Editing an antibody Fv against ExbD/TolR

The target is the biopolymer transport protein ExbD/TolR from Pleionea mediterranea, possibly a single domain of it.

Target sequence: MSPLTKSSKPSGESKSLVIRISTGDLVSLDGRDVAISAIAANVQTWRVKNPESSVVLLTDPGASTSSLVKVADGVRQAGVFDIKISPMQ

The site spans an N-terminal loop, several strands including the C-terminal one, and part of a helix.

Starting Fv: VH: QVQLQESGPGLVKPSQTLSLTCTVSGYSITSGGDWNWIRQHPGKGLEWIGYILDRGVPIYNPSLKSRVTISRDTSKNQFSLKLSSVTAADTAVYYCARRGKRDSYWGQGTLVTVSS VL: DVVMTQSPLSLPVTLGQPASISCRSSQSLDGGIGDDNLEWFQQRPGQSPRLLIYGVSNRASGVPDRFSGSGSGTDFTLKISRVEAEDVGVYYCYQSFITPSTFGQGTKLEIK

A model of the two together, with the target as the first chain:
């Protein structure tokens, strides 16, 4: 989906949302466990209060590619396309 | 009106810890964006050291991770870099920078020389 | 690490003529996960870097419309439609999609 942004505001109001993907495909959002199927709804709720949000995906060594893709898809479904990946050690 | 300014010693001896502070005015470091440290070696390009997110989570370049700490003091609206066990290879101009989605604000840069 | 490779590294240009700078990433930056992961910076002589382009093709505030960005996947281009004297400096592509964030080697633009 091409972003049809109405905003030309400086990105000074943008806040980062941290989603961690752990071994066993456990996912947390700001430290709270969240089902992968609920990622889109949770990011949408976050975005209401933080309209120019970005997302950082922290991936543990045991996180699966499948889970990464599913989480990223949920984030995109919520309308956030600024996604960064940070492998944890 | 967002301004960033690096401060700290310009000369550091080998094996010591390089310590720099970025003072931010005109914008709160908790309000958004990524708060970066980036360096530029003499006659060379730019190297990303790491950043601290507006929510206080630091993320580091793996090549420096064992020696680097980025932290913040929200009461002073500052974020800081510590790089331990420095060598001559760490001589560079050090920049602090804010990256938002659509904008970027950089300090003027400060030269740090690592020399006996 | 994602290696960003720029071409050319030195770019002498006649005033008023177009300029084009290529950047290639060692991994795709457009893998269907994130959109805002390729940027271009300008560093004028004696100055700090300045953001020109974000999200491959969007001009940052205050950047003249003679600057444009394009590309996808691993291949990206910065174009200047008519080079002006103030455009002298070094241009860097930059990715922040996968840690560590990485810069290209820089392209030094000079007026002939």
């Amino acid at each position: 989906m091409s972003p049809l942004t109405k905003s030309s505001k400086p990105s000074g109001e943008s806040k980062s949302l941290v989603i961690r993907i752990s071994t066993g495909d456990l996912v947390s959002l700001d430290g709270r466990d969240v089902a992968i199927s609920a990622i889109a709804a949770n990011v949408q709720t976050w975005r209401v209060k933080n309209p120019e949000s970005s997302v950082v995906l922290l991936t543990d060594p045991g996180a699966s590619t499948s889970s990464l893709v599913k989480v990223a898809d949920g984030v995109r479904q919520a309308g956030v396309f600024d996604i960064k990946i940070s492998p944890m050690q | 009106q967002v301004q960033l300014q690096e401060s700290g010693p310009g000369l550091v001896k080998p094996s010591q810890t390089l310590s720099l502070t970025c003072t931010v005015s005109g914008y709160s470091i908790t309000s958004g964006g990524d708060w970066n440290w980036i360096r530029q070696h003499p006659g060379k390009g730019l190297e990303w050291i790491g950043y601290i997110l507006d929510r206080g989570v630091p993320i580091y370049n793996p090549s420096l991770k064992s020696r680097v700490t980025i932290s913040r003091d929200t009461s002073k609206n500052q974020f800081s870099l510590k790089l331990s066990s420095v060598t001559a290879a760490d001589t560079a101009v050090y920049y602090c920078a804010r990256r938002g989605k659509r904008d970027s604000y950089w300090g003027q840069g400060t030269l740090v020389t690592v020399s006996s | 690490d994602v290696v960003m490779t720029q071409s050319p590294l030195s770019l002498p240009v006649t005033l008023g003529q177009p300029a084009s700078i290529s950047c290639r990433s060692s991994q795709s930056l457009d893998g269907g996960i994130g959109d805002d992961n390729l940027e271009w910076f300008q560093q004028r002589p004696g100055q700090s870097p300045r953001l020109l382009i974000y999200g491959v093709s969007n001009r940052a505030s205050g950047v003249p419309d003679r600057f444009s960005g394009s590309g996808s996947g691993t291949d990206f281009t910065l174009k200047i439609s008519r080079v002006e004297a103030e455009d002298v400096g070094v241009y860097y592509c930059y990715q922040s999609f996968i840690t560590p964030s990485t810069f290209g080697q820089g392209t030094k633009l000079e007026i002939k």

All structures and outcomes here are computed rather than measured, with each effect inferred by comparing predicted interfaces. Numbering runs sequentially along each chain, not by an antibody scheme. Binder residues are marked heavy or light, and all others belong to the target. The baseline is the best design so far.

1. Predicted binding after heavy K101D deteriorates sharply. The original CDR-H3 lysine only grazes Ser14, Glu52 and Asp82, yet the mutant cannot be placed on the target with confidence. A positive charge probably suits those acidic neighbours, which an aspartate would repel.

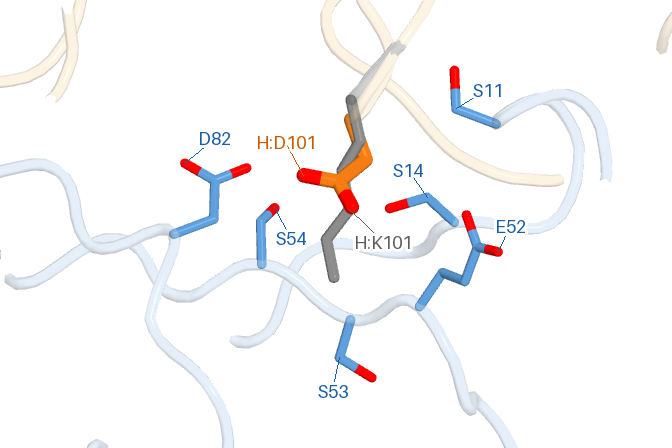
Heavy K101D, laid onto the earlier pose near Ser14, Glu52 and Asp82, with the old side chain gray, the new one orange and target residues blue. Here and below, any dashes link polar atoms that lie close in one sampled model; some don't hold up in repeat predictions, and the text doesn't count them.

2. Under heavy K101S, the modelled interface becomes weaker. Again no reliable binding mode emerges, though the penalty is smaller than with aspartate. Serine adds no repelling charge, so losing the lysine's charge or reach appears costly in itself.

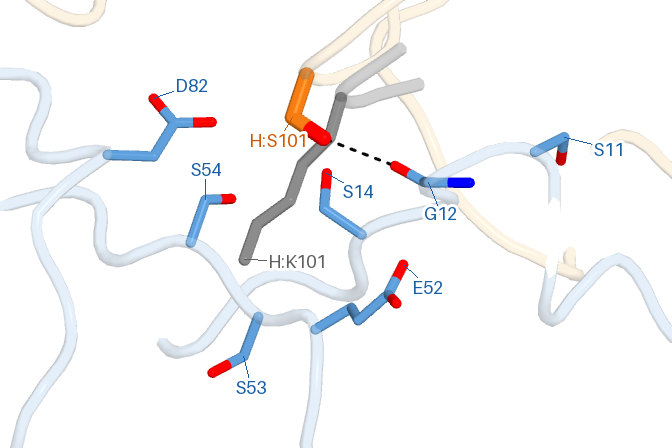
Heavy K101S with target Ser14, Glu52 and Asp82.

3. Light T99N shifts predicted binding unfavorably. This CDR-L3 threonine pairs its backbone with Ile85 and rests against Ser86. Asparagine keeps both contacts and adds a hydrogen bond to Ser86, while heavy Lys65 reaches Gln89. The contacts do not explain the loss, although a beta-branched threonine may better support strand-like pairing.

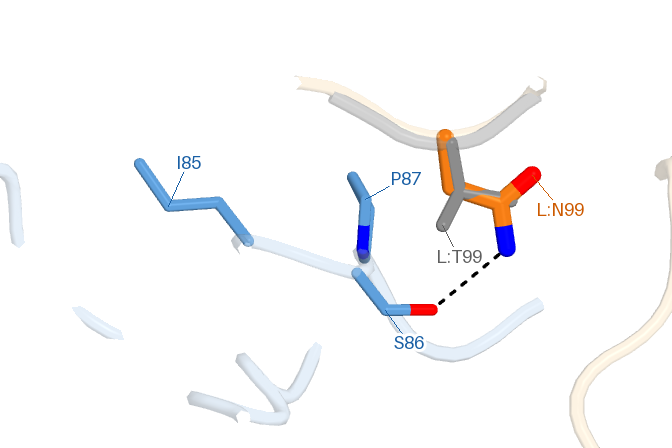
Light T99N with target Ile85, Ser86 and Pro87.

4. Predicted binding after light N37H improves. The CDR-L1 asparagine has no lasting contact, whereas histidine hydrogen-bonds to Asp82 and lies against Asp82, Ile83 and Lys84. Light Ile98 also gains contact with Pro87. The larger, polar ring seems to bridge a gap to this charged stretch. The mutant becomes the baseline.

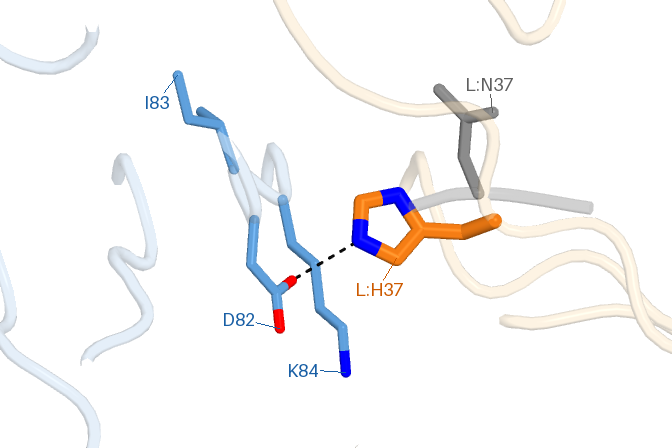
Light N37H with target Asp82, Ile83 and Lys84.

5. Under heavy L53F, the interface is expected to weaken. The CDR-H2 leucine touches Ser16 and Val56, and phenylalanine adds Val18. However, heavy Arg55 trades Trp46 for Val18, and light Ile98 leaves Pro87. The ring may gain its extra contact by unsettling the fit elsewhere.

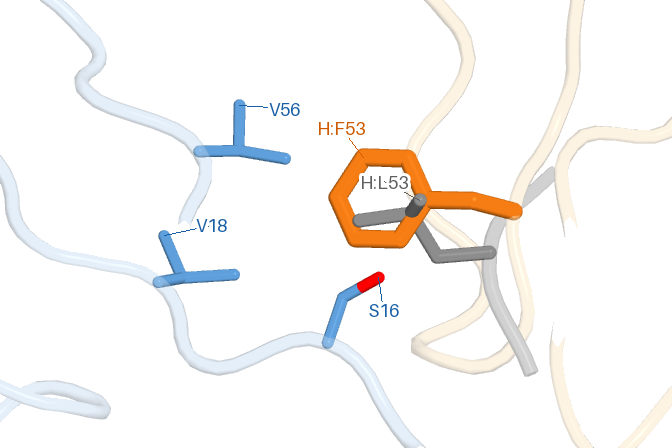
Heavy L53F with target Ser16, Val18 and Val56.

6. Light F97L, placed in the baseline, shifts computed binding favorably. Leucine keeps this CDR-L3 position's backbone hydrogen bond with Ile85 but gives up the phenylalanine's packing against that residue. Light Ile33 now meets Ile85, suggesting that the smaller side chain lets CDR-L1 settle onto the hydrophobic surface. The edit is carried forward.

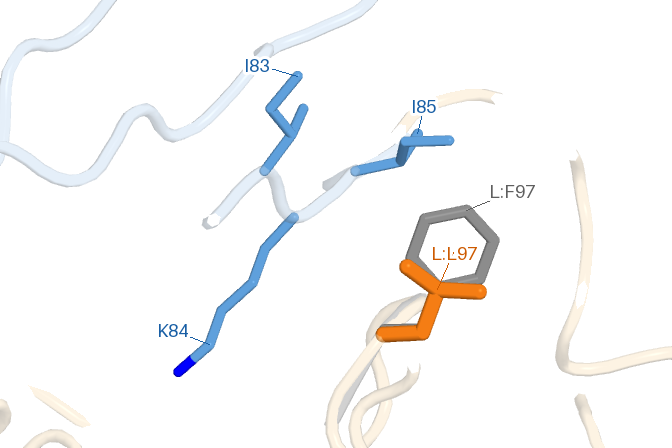
Light F97L with target Ile83, Lys84 and Ile85.

7. Predicted binding after light D35L deteriorates. The CDR-L1 aspartate sits against Phe81 and shares a backbone hydrogen bond with it. Leucine holds neither contact, and the salt bridge from heavy Arg102 to Glu52 also disappears. Although leucine might seem a natural partner for phenylalanine, aspartate probably maintains the loop shape that the contact needs.

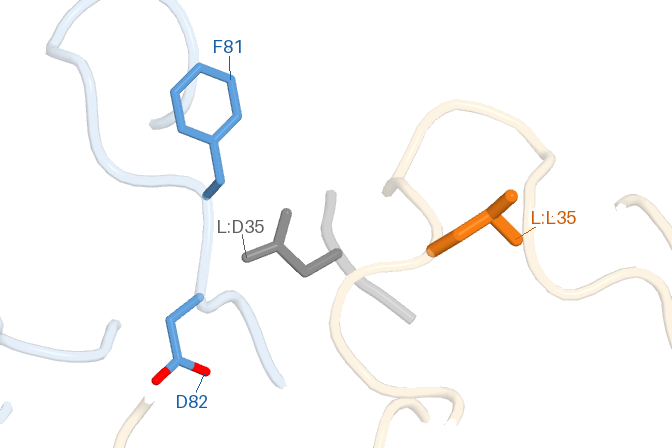
Light D35L with target Phe81 and Asp82.

8. Under light S96Y, the modelled interface becomes weaker. The CDR-L3 serine only brushes Lys84, while tyrosine presses against it. Light His37 loses Lys84, heavy Arg98 loses Pro10, and heavy Arg99 ends up near the like charge of Lys84. The ring appears to crowd an area already well occupied.

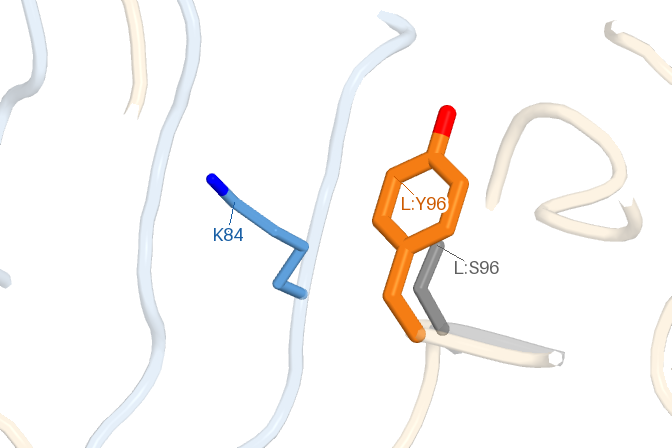
Light S96Y with target Lys84.

9. Heavy G32Y shifts predicted binding very unfavorably. The CDR-H1 glycine makes only glancing contact with Ser14, and with tyrosine the complex has no dependable arrangement. There may be no room for a ring, or the loop may need a backbone conformation that glycine permits.

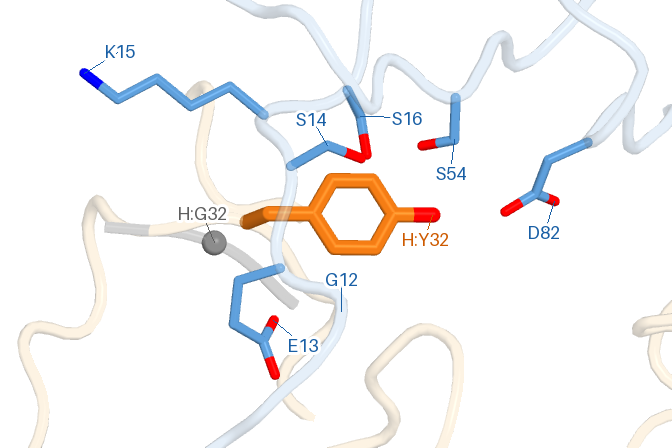
Heavy G32Y, laid onto the earlier pose near target Glu13, Ser14 and Lys15.

10. Predicted binding after heavy R55V improves. The CDR-H2 arginine forms a salt bridge with Asp30 and leans on Trp46. Valine gives up both and packs against Lys15, while heavy Leu53 loses Ser16. The contacts alone do not account for the gain, but a compact side chain may fit beside the lysine more easily than a long, positive one. This mutant is the new baseline.

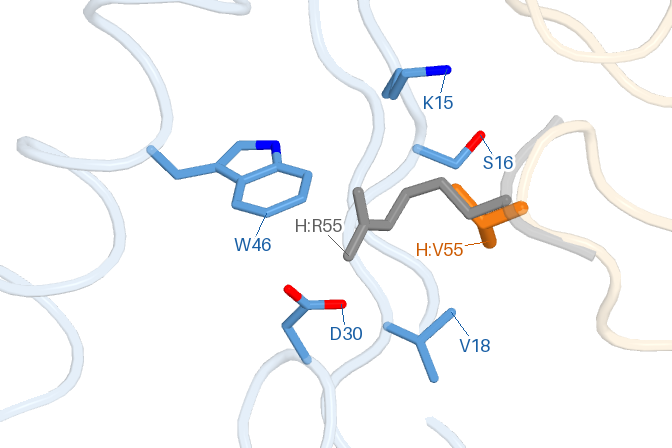
Heavy R55V with target Lys15, Asp30 and Trp46.

11. Under heavy D54H, the interface is expected to become much weaker. The CDR-H2 aspartate hydrogen-bonds to both the backbone and side chain of Ser16. Histidine keeps the backbone bond and touches Lys15 and Ser16, but loses the side-chain bond. New contacts from heavy Gly33 to Ser14 and heavy Lys65 to Gln89 do not compensate. A small carboxylate seems well matched to this serine and its positive neighbour.

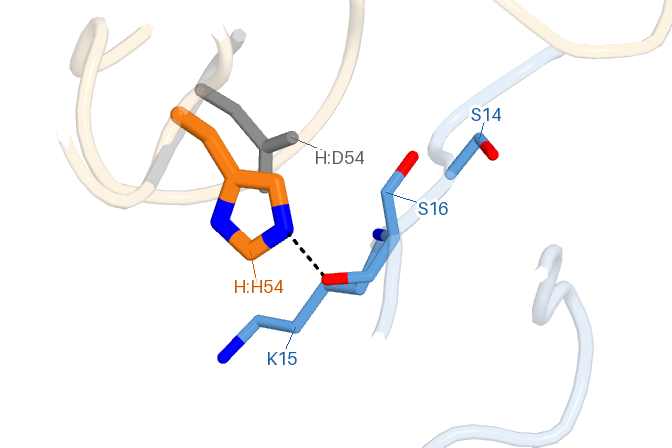
Heavy D54H with target Ser14, Lys15 and Ser16.

12. Heavy D54Y, placed in the baseline, moves computed binding steeply downward. The aspartate's bonds to Ser16 give way to a complex too uncertain to interpret. Together with the histidine result, this suggests that a ring cannot replace the short, charged acceptor.

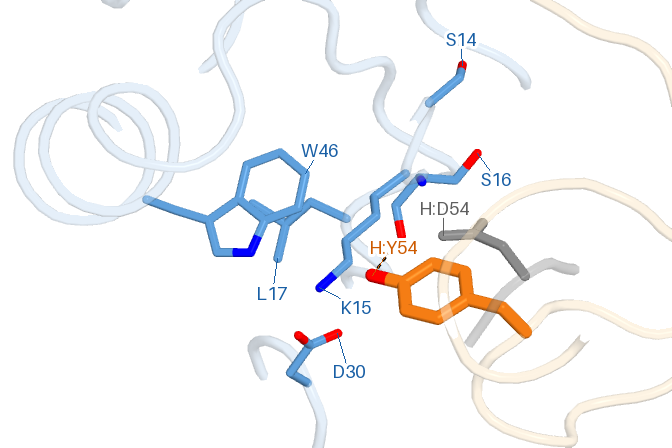
Heavy D54Y with target Ser14, Lys15 and Ser16.

13. Predicted binding after light I33W deteriorates. The CDR-L1 isoleucine nestles against Ala72, Ile83 and Ile85, with a backbone hydrogen bond to Arg76. Tryptophan keeps these and extends its packing to Val69 and Arg76, but light Ile98 loses Ile85. The patch between helix and strand may be too small to take an indole without displacing CDR-L3.

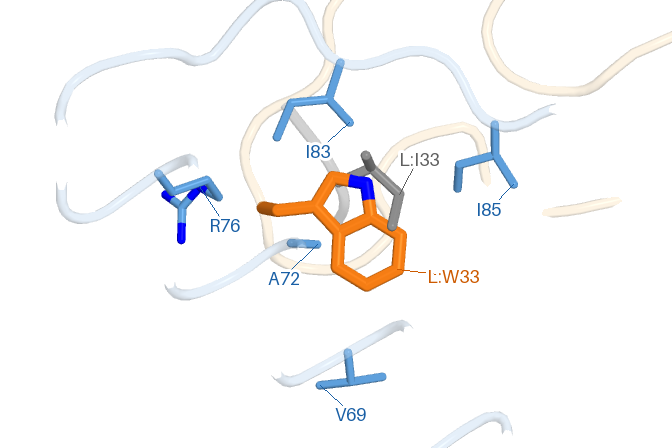
Light I33W with target Val69, Ala72, Arg76, Ile83 and Ile85.

14. Under heavy R98T, the modelled interface becomes far weaker. The CDR-H3 arginine has no persistent target contact in this baseline, and threonine only skims Ser11. The binder shifts on the target, however, and light Asp35 loses its packing and backbone bond with Phe81. The arginine probably acts indirectly by organizing the binding loops.

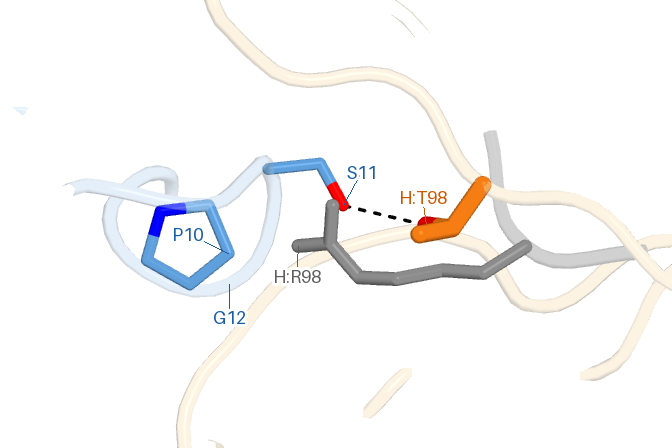
Heavy R98T with target Pro10, Ser11 and Gly12.

15. Light T99Y shifts predicted binding very unfavorably. In this baseline, threonine pairs its backbone with Ile85 and both touches and hydrogen-bonds to Ser86. The tyrosine mutant finds no convincing placement. Since asparagine also fares worse, the position appears to favor threonine's compact, branched shape and to tolerate bulk especially poorly.

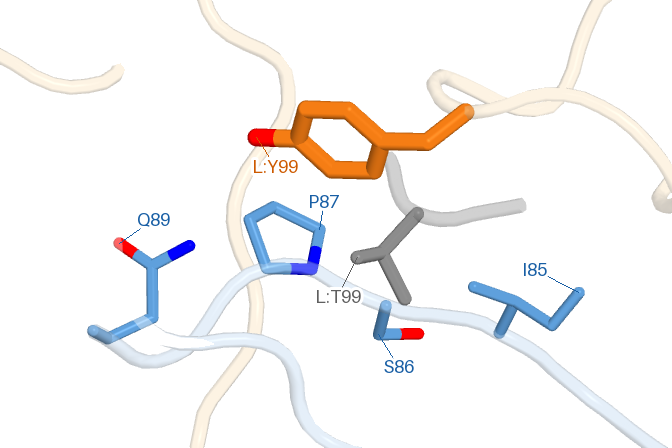
Light T99Y with target Ile85, Ser86 and Pro87.

16. Predicted binding after heavy V55Y deteriorates sharply. Tyrosine leaves the valine's contact with Lys15 to lie against Ser16 and hydrogen-bond to its backbone. Heavy Asp54 loses its bonds to Ser16 and heavy Leu53 loses Val56, though heavy Arg98 gains a bond to the Gly12 backbone. The ring seems to displace better-placed neighbours, consistent with valine also outperforming the larger arginine.

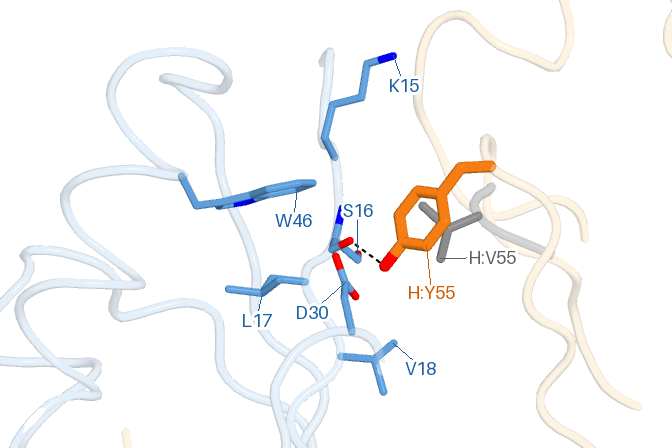
Heavy V55Y with target Lys15, Ser16 and Val18.

The best design overall is the trial 10 mutant, carrying light N37H/F97L and heavy R55V. It is predicted to bind far better than the start, and its interface is modelled with confidence.

Final Fv: VH: QVQLQESGPGLVKPSQTLSLTCTVSGYSITSGGDWNWIRQHPGKGLEWIGYILDVGVPIYNPSLKSRVTISRDTSKNQFSLKLSSVTAADTAVYYCARRGKRDSYWGQGTLVTVSS VL: DVVMTQSPLSLPVTLGQPASISCRSSQSLDGGIGDDHLEWFQQRPGQSPRLLIYGVSNRASGVPDRFSGSGSGTDFTLKISRVEAEDVGVYYCYQSLITPSTFGQGTKLEIK

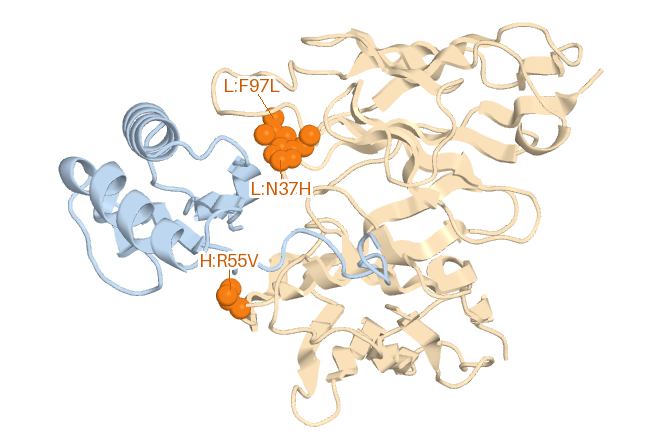
The final complex, with the target pale blue, the binder pale orange and the side chains changed from the start as orange spheres.

The predictions favor a binder that follows the target from Phe81 to Pro87, backbone to backbone. Light Leu97 and Thr99 pair with Ile85, and light Asp35 pairs with Phe81. Light His37 supplies a polar ring that bonds to Asp82 and the Ile83 backbone, while heavy Asp34 forms a salt bridge with Lys84. Medium aliphatic side chains cover the hydrophobic surfaces: light Ile33 on Ala72, Ile83 and Ile85, light Ile98 on Ile85 and Pro87, heavy Leu53 on Val56, and heavy Ile59 on Leu58 and Ser86.

At the N-terminal loop, the models prefer the short carboxylate of heavy Asp54 on Ser16 and the compact heavy Val55 against Lys15. They also favor keeping heavy Gly32, Arg98 and Lys101, despite their slight direct contact. They disfavor an acid at heavy 101, leucine at light 35, asparagine at light 99, and bulky rings at heavy 32, 53, 54 and 55 or light 33, 96, 97 and 99. Added contacts often come with weaker predicted binding when they displace a neighbour's.